The target is ribonuclease P protein component 4.

Target sequence: MSQKTIAWDRIVQLNKKAGEFKSDSELSTNCLKVMENIASRLDITLTKEIKRSYCKSCKTIYGNCRVRLRKGIVTVTCGNCGDIRRLPYVKSTKLRNEKN

Starting binder sequence: QKKLKRKKAYKEIKIYFKIFEKKYGVKIEFDEEGGSVTIRHNGKEIEIDDLIEFVKNYSESEVIEILFDLNSPENFLEFMKEIYKLIYRLLLNQ

Predicted structure:
């Protein structure tokens, strides 16, 4: 197995474990921090799915959040820290390019 | 004419929303006049400003992908599939 293949297995497991530790936010956040460190050290770009699974501001797996499905805009408000994030949406030009 | 057909559809949607609340353990706030909905489930809140624009702007698979990426449980994803199909059928597929 290549070093990157082993690292990807670890990244996936850490993301999964972070989701399993929702009730223990310190453990969950530590899993995500370790995951990010592995990716950074090996110059691995995390997938969109992994990046979307947690709030980058407070490093918390999404559970409590507000999702607003407006015309042309999808926004997510983190229930832990209040950070607001826009999700890119590739099927609709309006949703993908809010300024266009 | 169009307002009457929409008003009839909203009344029918409201009845199904009450059924869905019991079946899936969700809370649904529906503003019949404006066509907006707020759905609450276990700390997750989904806000839809306009039901007609919602089904015009998003496919079912796009909605499910967004909510799956946000760590939604399977029973909530099943609920969102059913509510999307209902709204589409009653507001667009007539």
């Amino acid at each position: 197995m290549s070093q990157k293949t082993i690292a990807w297995d670890r990244i996936v497991q850490l993301n999964k474990k972070a989701g399993e530790f929702k009730s223990d936010s310190e453990l969950s956040t530590n899993c995500l921090k370790v995951m990010e460190n592995i990716a950074s050290r090996l110059d691995i770009t995390l997938t969109k799915e992994i990046k979307r699974s947690y709030c980058k501001s407070c490093k918390t797996i999404y559970g409590n959040c507000r999702v607003r499905l407006r015309k042309g805009i999808v926004t997510v408000t983190c229930g832990n820290c209040g950070d607001i994030r826009r999700l890119p949406y590739v099927k609709s030009t309006k949703l993908r390019n809010e300024k266009n | 004419q169009k307002k009457l057909k929409r008003k009839k559809a909203y009344k029918e949607i409201k009845i199904y929303f009450k059924i869905f609340e019991k079946k899936y353990g969700v809370k649904i706030e529906f503003d019949e006049e404006g066509g907006s909905v707020t759905i609450r489930h276990n700390g997750k809140e989904i806000e839809i400003d306009d039901l007609i624009e919602f089904v015009k702007n998003y496919s079912e698979s796009e909605v499910i992908e967004i909510l799956f990426d946000l760590n939604s449980p399977e029973n909530f994803l099943e609920f969102m599939k059913e509510i999307y199909k209902l709204i589409y059928r009653l507001l667009l597929n007539q």

All structures and binding effects here are computed predictions, not measurements.

## Step 1: E45P+E47D+Y58D+S59H

Computationally, the binder carrying E45P+E47D+Y58D+S59H binds far less favorably than the parent sequence, here the starting design. No reliable pose emerges. In the parent, E45 and E47 pair their backbones with the target strand at C65, V67 and L69, while Y58 rests on target L69, V74 and Y89. Proline lacks an amide hydrogen for strand pairing and aspartate suits that greasy patch poorly, so either could be responsible.

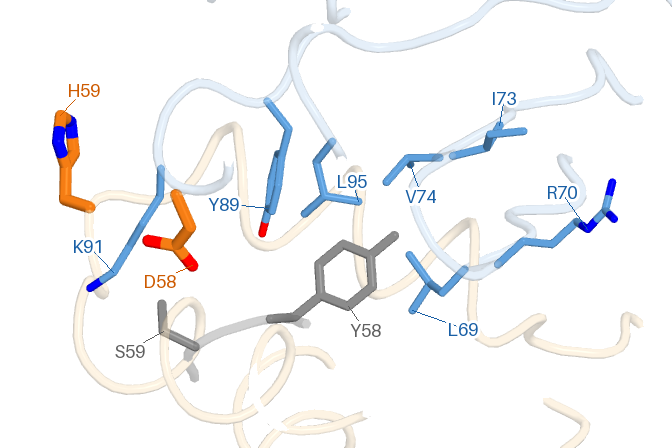
Y58D+S59H laid onto the parent's pose near target L69, V74 and Y89, with old side chains gray, new ones orange and target residues blue. These views use one predicted model apiece and draw its polar contacts as dashes; a bond that most other predictions lack is treated as absent in the text.

## Step 2: E45A+E53K

Introducing E45A+E53K is predicted to lower binding sharply, again leaving the pose unresolved. Alanine gives up most of the side chain that lay against target R66, and the lysine brings positive charge to the second helix, near target K71. Both plausibly disagree with this basic surface.

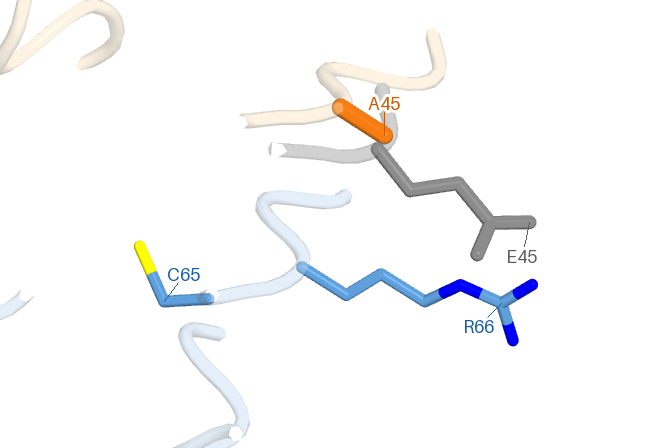
E45A beside target C65 and R66.

## Step 3: K44D+I46V+N57S+L70V

With K44D+I46V+N57S+L70V, the modelled binder underperforms the parent sequence. Binder residue 44 trades its contacts with target G63 and C65 for a hydrogen bond to the target's N64 backbone. Both valines pull back from target V67, S57 makes only glancing contacts, and binder G43 loses its backbone bond to target C65. This end of the strand pairing appears to loosen.

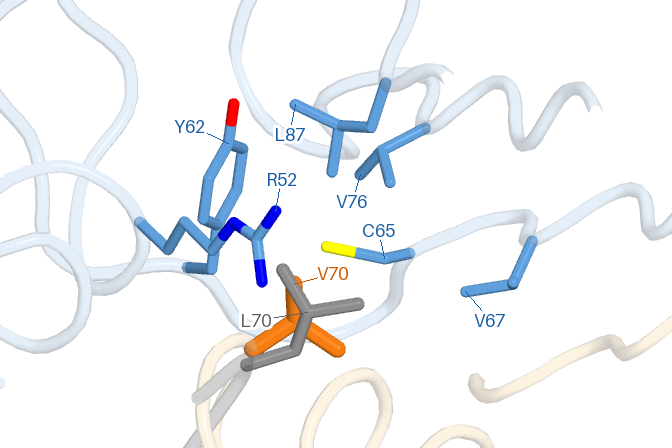
L70V among target Y62, V67 and V76.

## Step 4: K44Y+D49R+E62R+N71V

K44Y+D49R+E62R+N71V leaves a much weaker predicted binder, with no dependable pose. Loop residue D49 had formed salt bridges with target R68 and R70, which an arginine would be expected to repel. E62R adds positive charge near target K91, and valine cannot reproduce a side-chain hydrogen bond like that from binder N71 to the target's Y62 backbone.

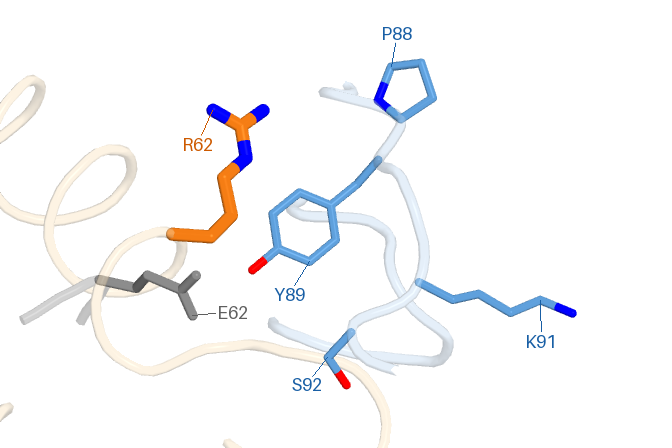
E62R near target Y89 and K91.

## Step 5: I46V+Y58F

For I46V+Y58F, the computed change in binding is an increase, and this becomes the parent sequence. Phenylalanine gives up the hydrogen bonds to the backbone of target R70 and I73 but stays on L69 and V74 and picks up G72. V46 only grazes the target, while binder D49 gains a backbone bond to target L69. That bond also accompanied I46V in step 3, so the smaller residue may let the strands close up, though neither edit is tested alone.

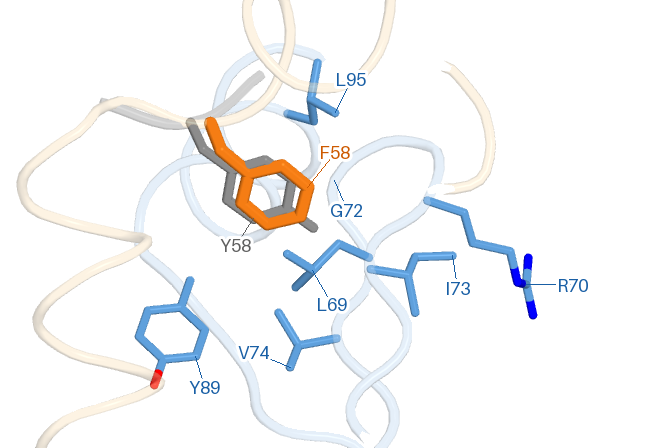
Y58F against target L69, G72 and V74.

## Step 6: K2R+K44M+N57Y+P73S

In the calculations, K2R+K44M+N57Y+P73S binds more favorably than the parent sequence and replaces it. M44, on the pairing strand, lies against target G63 and C65. Y57 extends the second helix's contact from target K71 to G72 and adds a backbone hydrogen bond with target Y89. Binder positions 2 and 73 make no lasting contact, so the two interface edits are the likelier contributors.

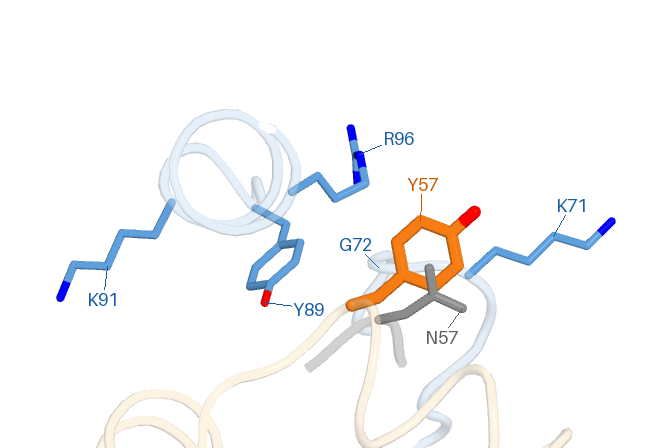
N57Y beside target K71, G72 and Y89.

## Step 7: E45N+S59A

Introducing E45N+S59A is expected to reduce binding substantially. The pose shifts: N45 loses both the backbone pairing with target C65 and V67 and the contact with R66, and binder M44 lifts away too. A59 finds target L69 and Y89, apparently little compensation. Asparagine's modest preference for strands may contribute.

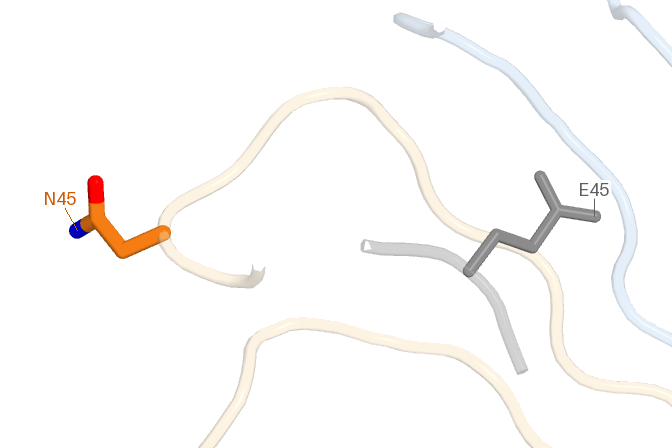
E45N, with the old binder laid onto the new pose and no target residue close enough to draw.

## Step 8: N42L+Y57W+F58L+D69W

The N42L+Y57W+F58L+D69W variant falls far short of the parent sequence in predicted binding. L58 scarcely reaches target L69, where phenylalanine covered L69, G72, V74 and Y89. W57 touches target L95 and E98 but lets go of G72, W69 forfeits the salt bridge to target R52, and L42 stays peripheral. Uncovering the hydrophobic patch is a plausible main cost.

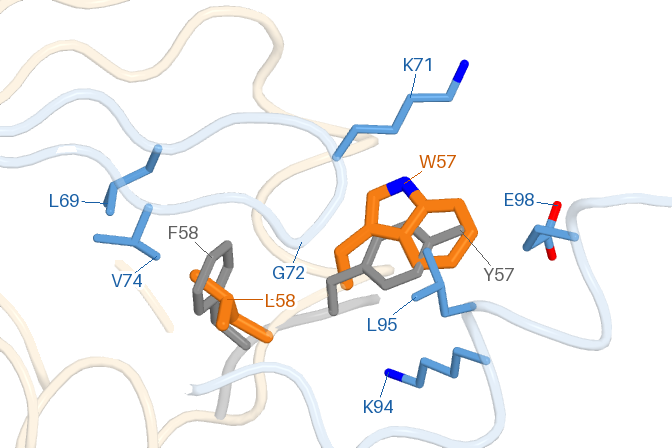
Y57W+F58L near target L69, K71, V74 and L95.

## Step 9: L4A+G34K+D69N+R89Y

L4A+G34K+D69N+R89Y leaves a binder predicted to be about equally good, and the parent sequence stays. Binder positions 4, 34 and 89 have no persistent target contact. N69, in the third helix, still touches target E49 but loses the salt bridge to R52, suggesting that this ion pair is dispensable here.

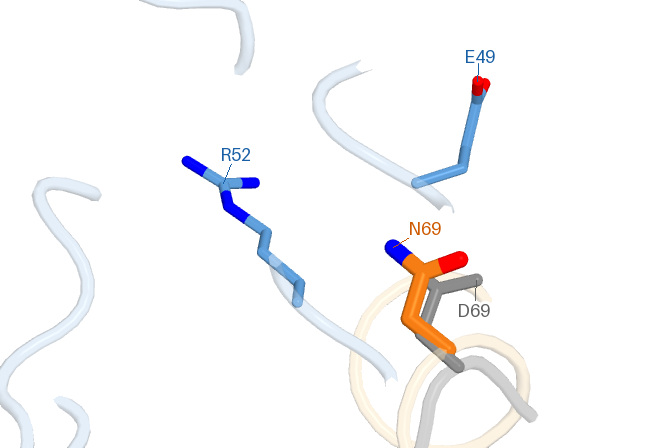
D69N beside target E49 and R52.

## Step 10: F58T+S59I

For F58T+S59I, computed binding goes down. Neither new residue holds on to the target, and the pose moves. Binder V46 and I48 settle against target L69, but binder G43 loses its bond to target C65. As with leucine, threonine seems too small to stand in for the ring.

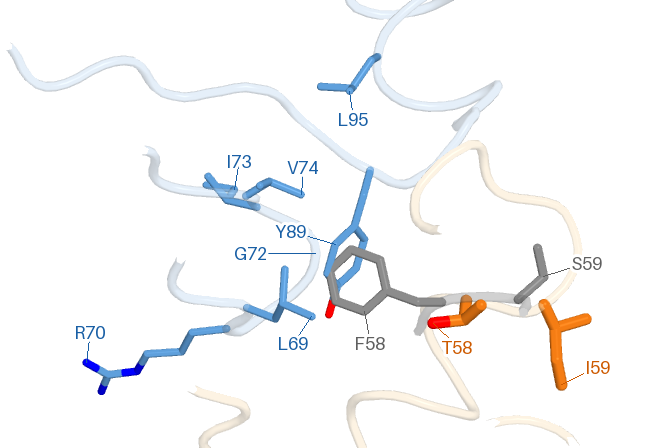
F58T+S59I near target L69, V74 and Y89.

## Step 11: E62R+L70V

Computationally, E62R+L70V binds much less well than the parent sequence. In the third helix, R62 leans on target Y89, while V70 keeps target C65 and V76 but loses Y62 and the backbone bond to G63. Binder G43 and M44 also lose contacts. A shorter side chain and a charge reversal facing a basic target could each contribute.

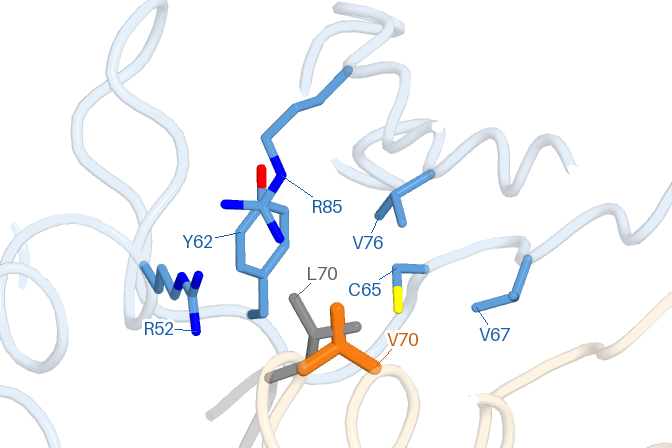
L70V near target Y62, C65 and V76.

## Step 12: L67F+S72A

Introducing L67F+S72A is predicted to raise binding, and the variant becomes the parent sequence. Leucine only brushed target V67, whereas F67 reaches from the third helix onto both V67 and L69, probably filling space over the target strand. A72 merely skims target K22. Elsewhere, binder Y57 gains target L95 and E98.

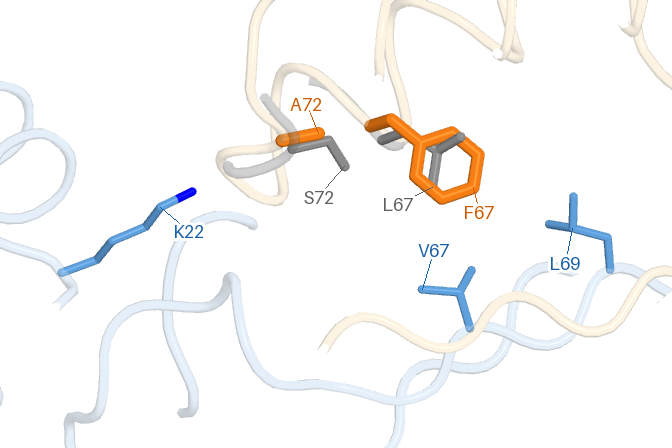
L67F+S72A with target K22, V67 and L69.

## Step 13: I48Y+D69P

With I48Y+D69P, the model performs far below the parent sequence. Y48 gains contact with target L69, but neighboring binder D49 loses its backbone bond to that residue. P69 drops the salt bridge to target R52 and the hydrogen bond to Y89. Since step 9 tolerated losing the salt bridge, proline straining the helix or tyrosine crowding the strand seems more likely to blame.

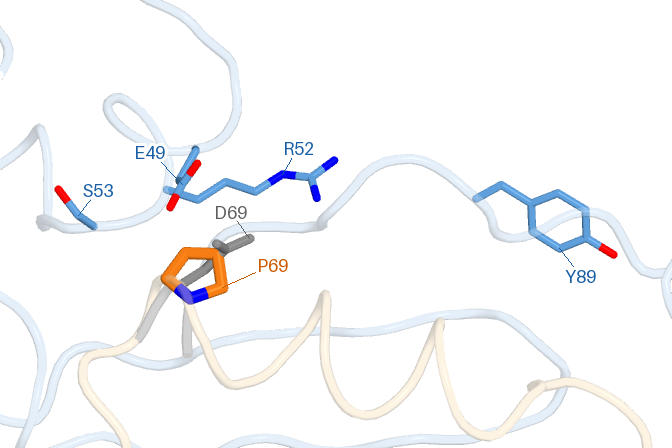
D69P near target E49, R52 and Y89.

## Step 14: M44F+E47Q+Y57G+N71L

M44F+E47Q+Y57G+N71L leaves the binder far weaker in the prediction. Q47 keeps its backbone pairing but loses the salt bridge to target R66. G57 surrenders tyrosine's broad contact with target K71, G72, L95 and E98, and F44 moves from target G63 to C65. L71 still touches target I61 but cannot hydrogen-bond to the backbone of S53 and Y62 as asparagine did. Any of these losses could matter.

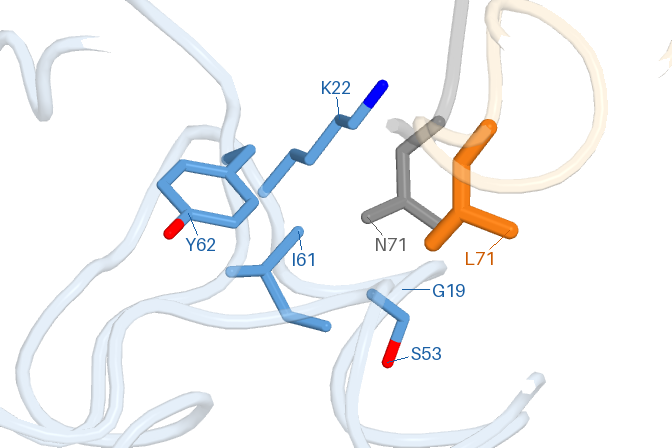
N71L among target K22, S53, I61 and Y62.

## Step 15: V46T+E53D+E62R+N71S

For V46T+E53D+E62R+N71S, the predicted change is a large decrease. E62 formed a salt bridge with target K94; arginine instead lands near the like-charged target R52. S71 loses all of asparagine's contacts and D53 draws back from target K71, although T46 meets target V67. The electrostatic mismatch and the detached loop are both reasonable suspects.

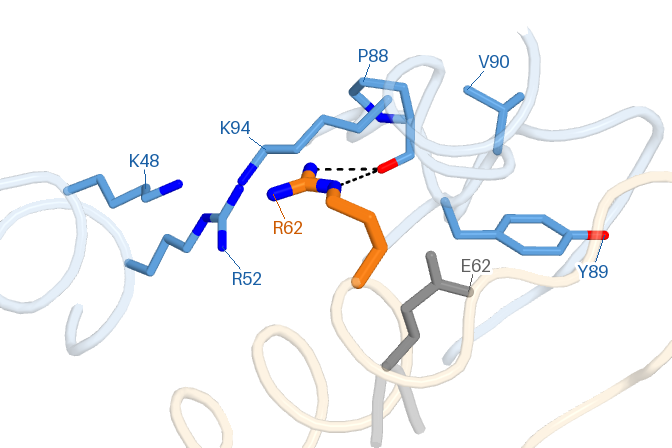
E62R near target R52, P88, Y89 and K94.

## Step 16: M44Y+F58T+L70W+S73W

By calculation, M44Y+F58T+L70W+S73W binds far less favorably than the parent sequence. T58 abandons target L69 and V74 for Y89. W70 reaches target R52 and L87 but leaves V67, Y44 shifts from target G63 to C65, and W73 finds no partner. Binder G43 again loses its backbone bond, suggesting that the added bulk disturbs the strand pairing.

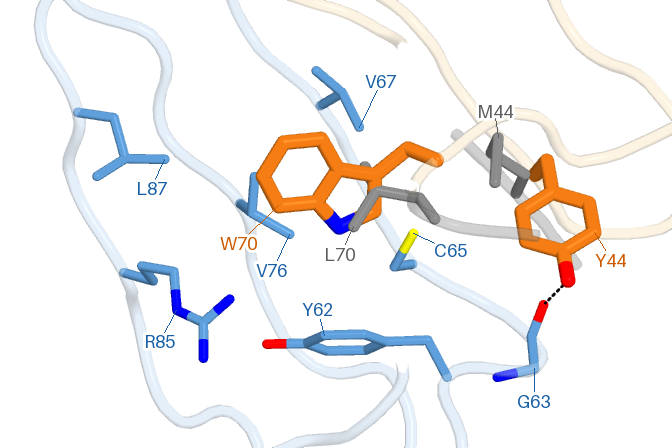
L70W+M44Y among target Y62, C65, V67 and V76.

## Step 17: M44F+L70V

Introducing M44F+L70V is expected to lower binding. F44 now covers target C65 and V67, while V70 retreats from V67 and touches C65. The hydrophobic contacts are largely reshuffled, but the bond between binder G43 and target C65 disappears, as it has in every variant with L70V.

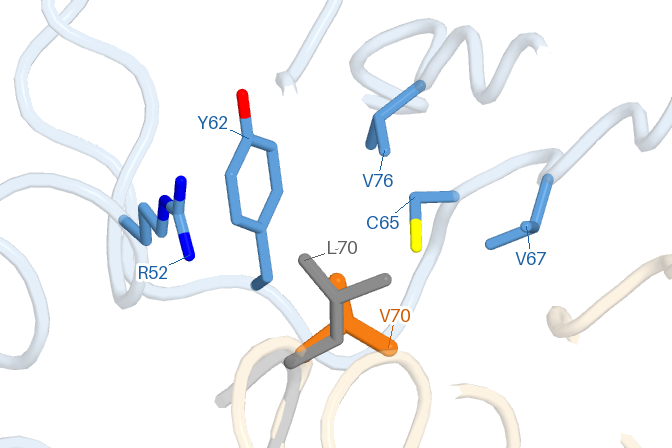
L70V beside target Y62, C65, V67 and V76.

## Step 18: E45L+A72L

The E45L+A72L variant greatly underperforms the parent sequence in modelled binding. L45 keeps the backbone pairing and still lies on target R66, while L72 has no stable contact. Binder G43, M44 and Y57 each lose an interaction. The contacts do not fully explain so large a drop, though removing an acid beside target R66 may matter.

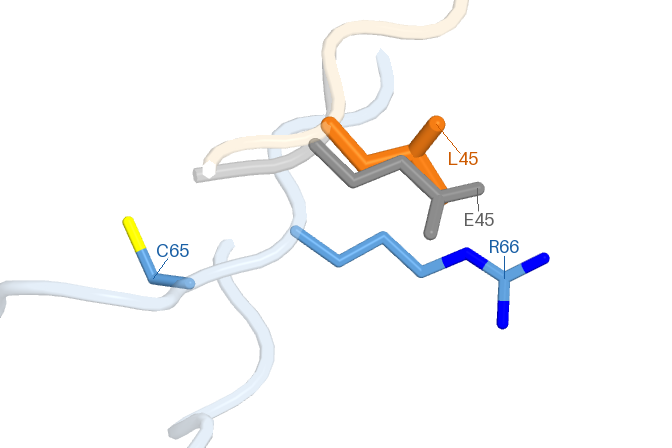
E45L beside target C65 and R66.

## What the target wants

The best design is the step 12 sequence, which carries K2R+K44M+I46V+N57Y+Y58F+L67F+S72A+P73S. It has a confidently modelled interface and is predicted to bind far better than the start.

Final sequence: QRKLKRKKAYKEIKIYFKIFEKKYGVKIEFDEEGGSVTIRHNGMEVEIDDLIEFVKYFSESEVIEIFFDLNASENFLEFMKEIYKLIYRLLLNQ

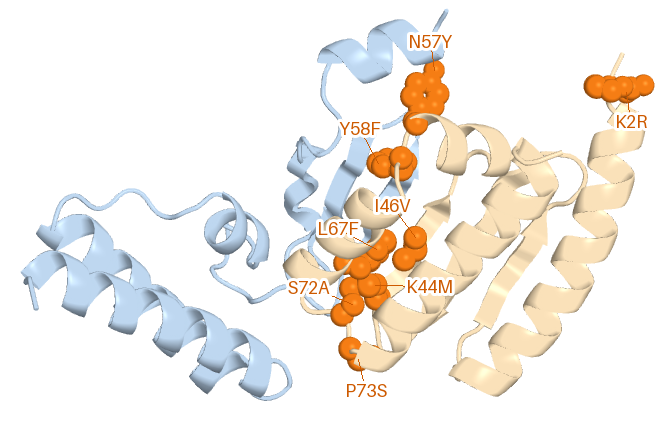
The final complex, with the target pale blue, the binder pale orange and side chains that differ from the start as orange spheres.

Edits always came in groups, so single-position preferences are inferences. The predictions favor a binder strand, from G43 to D49, paired with target C65 through L69, with acidic E45, E47 and D49 facing target R66, R68 and R70. Every replacement of E45 belongs to a variant predicted to be far worse.

Beside that strand, they favor well-fitted hydrophobic side chains on the binder: F58 over target L69 and V74, F67 over V67 and L69, and L70 against Y62, V67 and V76. At the edges, they favor M44 by target G63, Y57 by K71, E62 by K94, and N71 bonding to the target backbone at S53 and Y62. Binder position 69 appears to accept asparagine as well as aspartate.

The predictions argue against new positive charge at binder 49, 53 or 62, proline in the pairing strand or third helix, and small residues at 58. They also disfavor aromatics at 44, shrinking or enlarging L70, and replacing N71.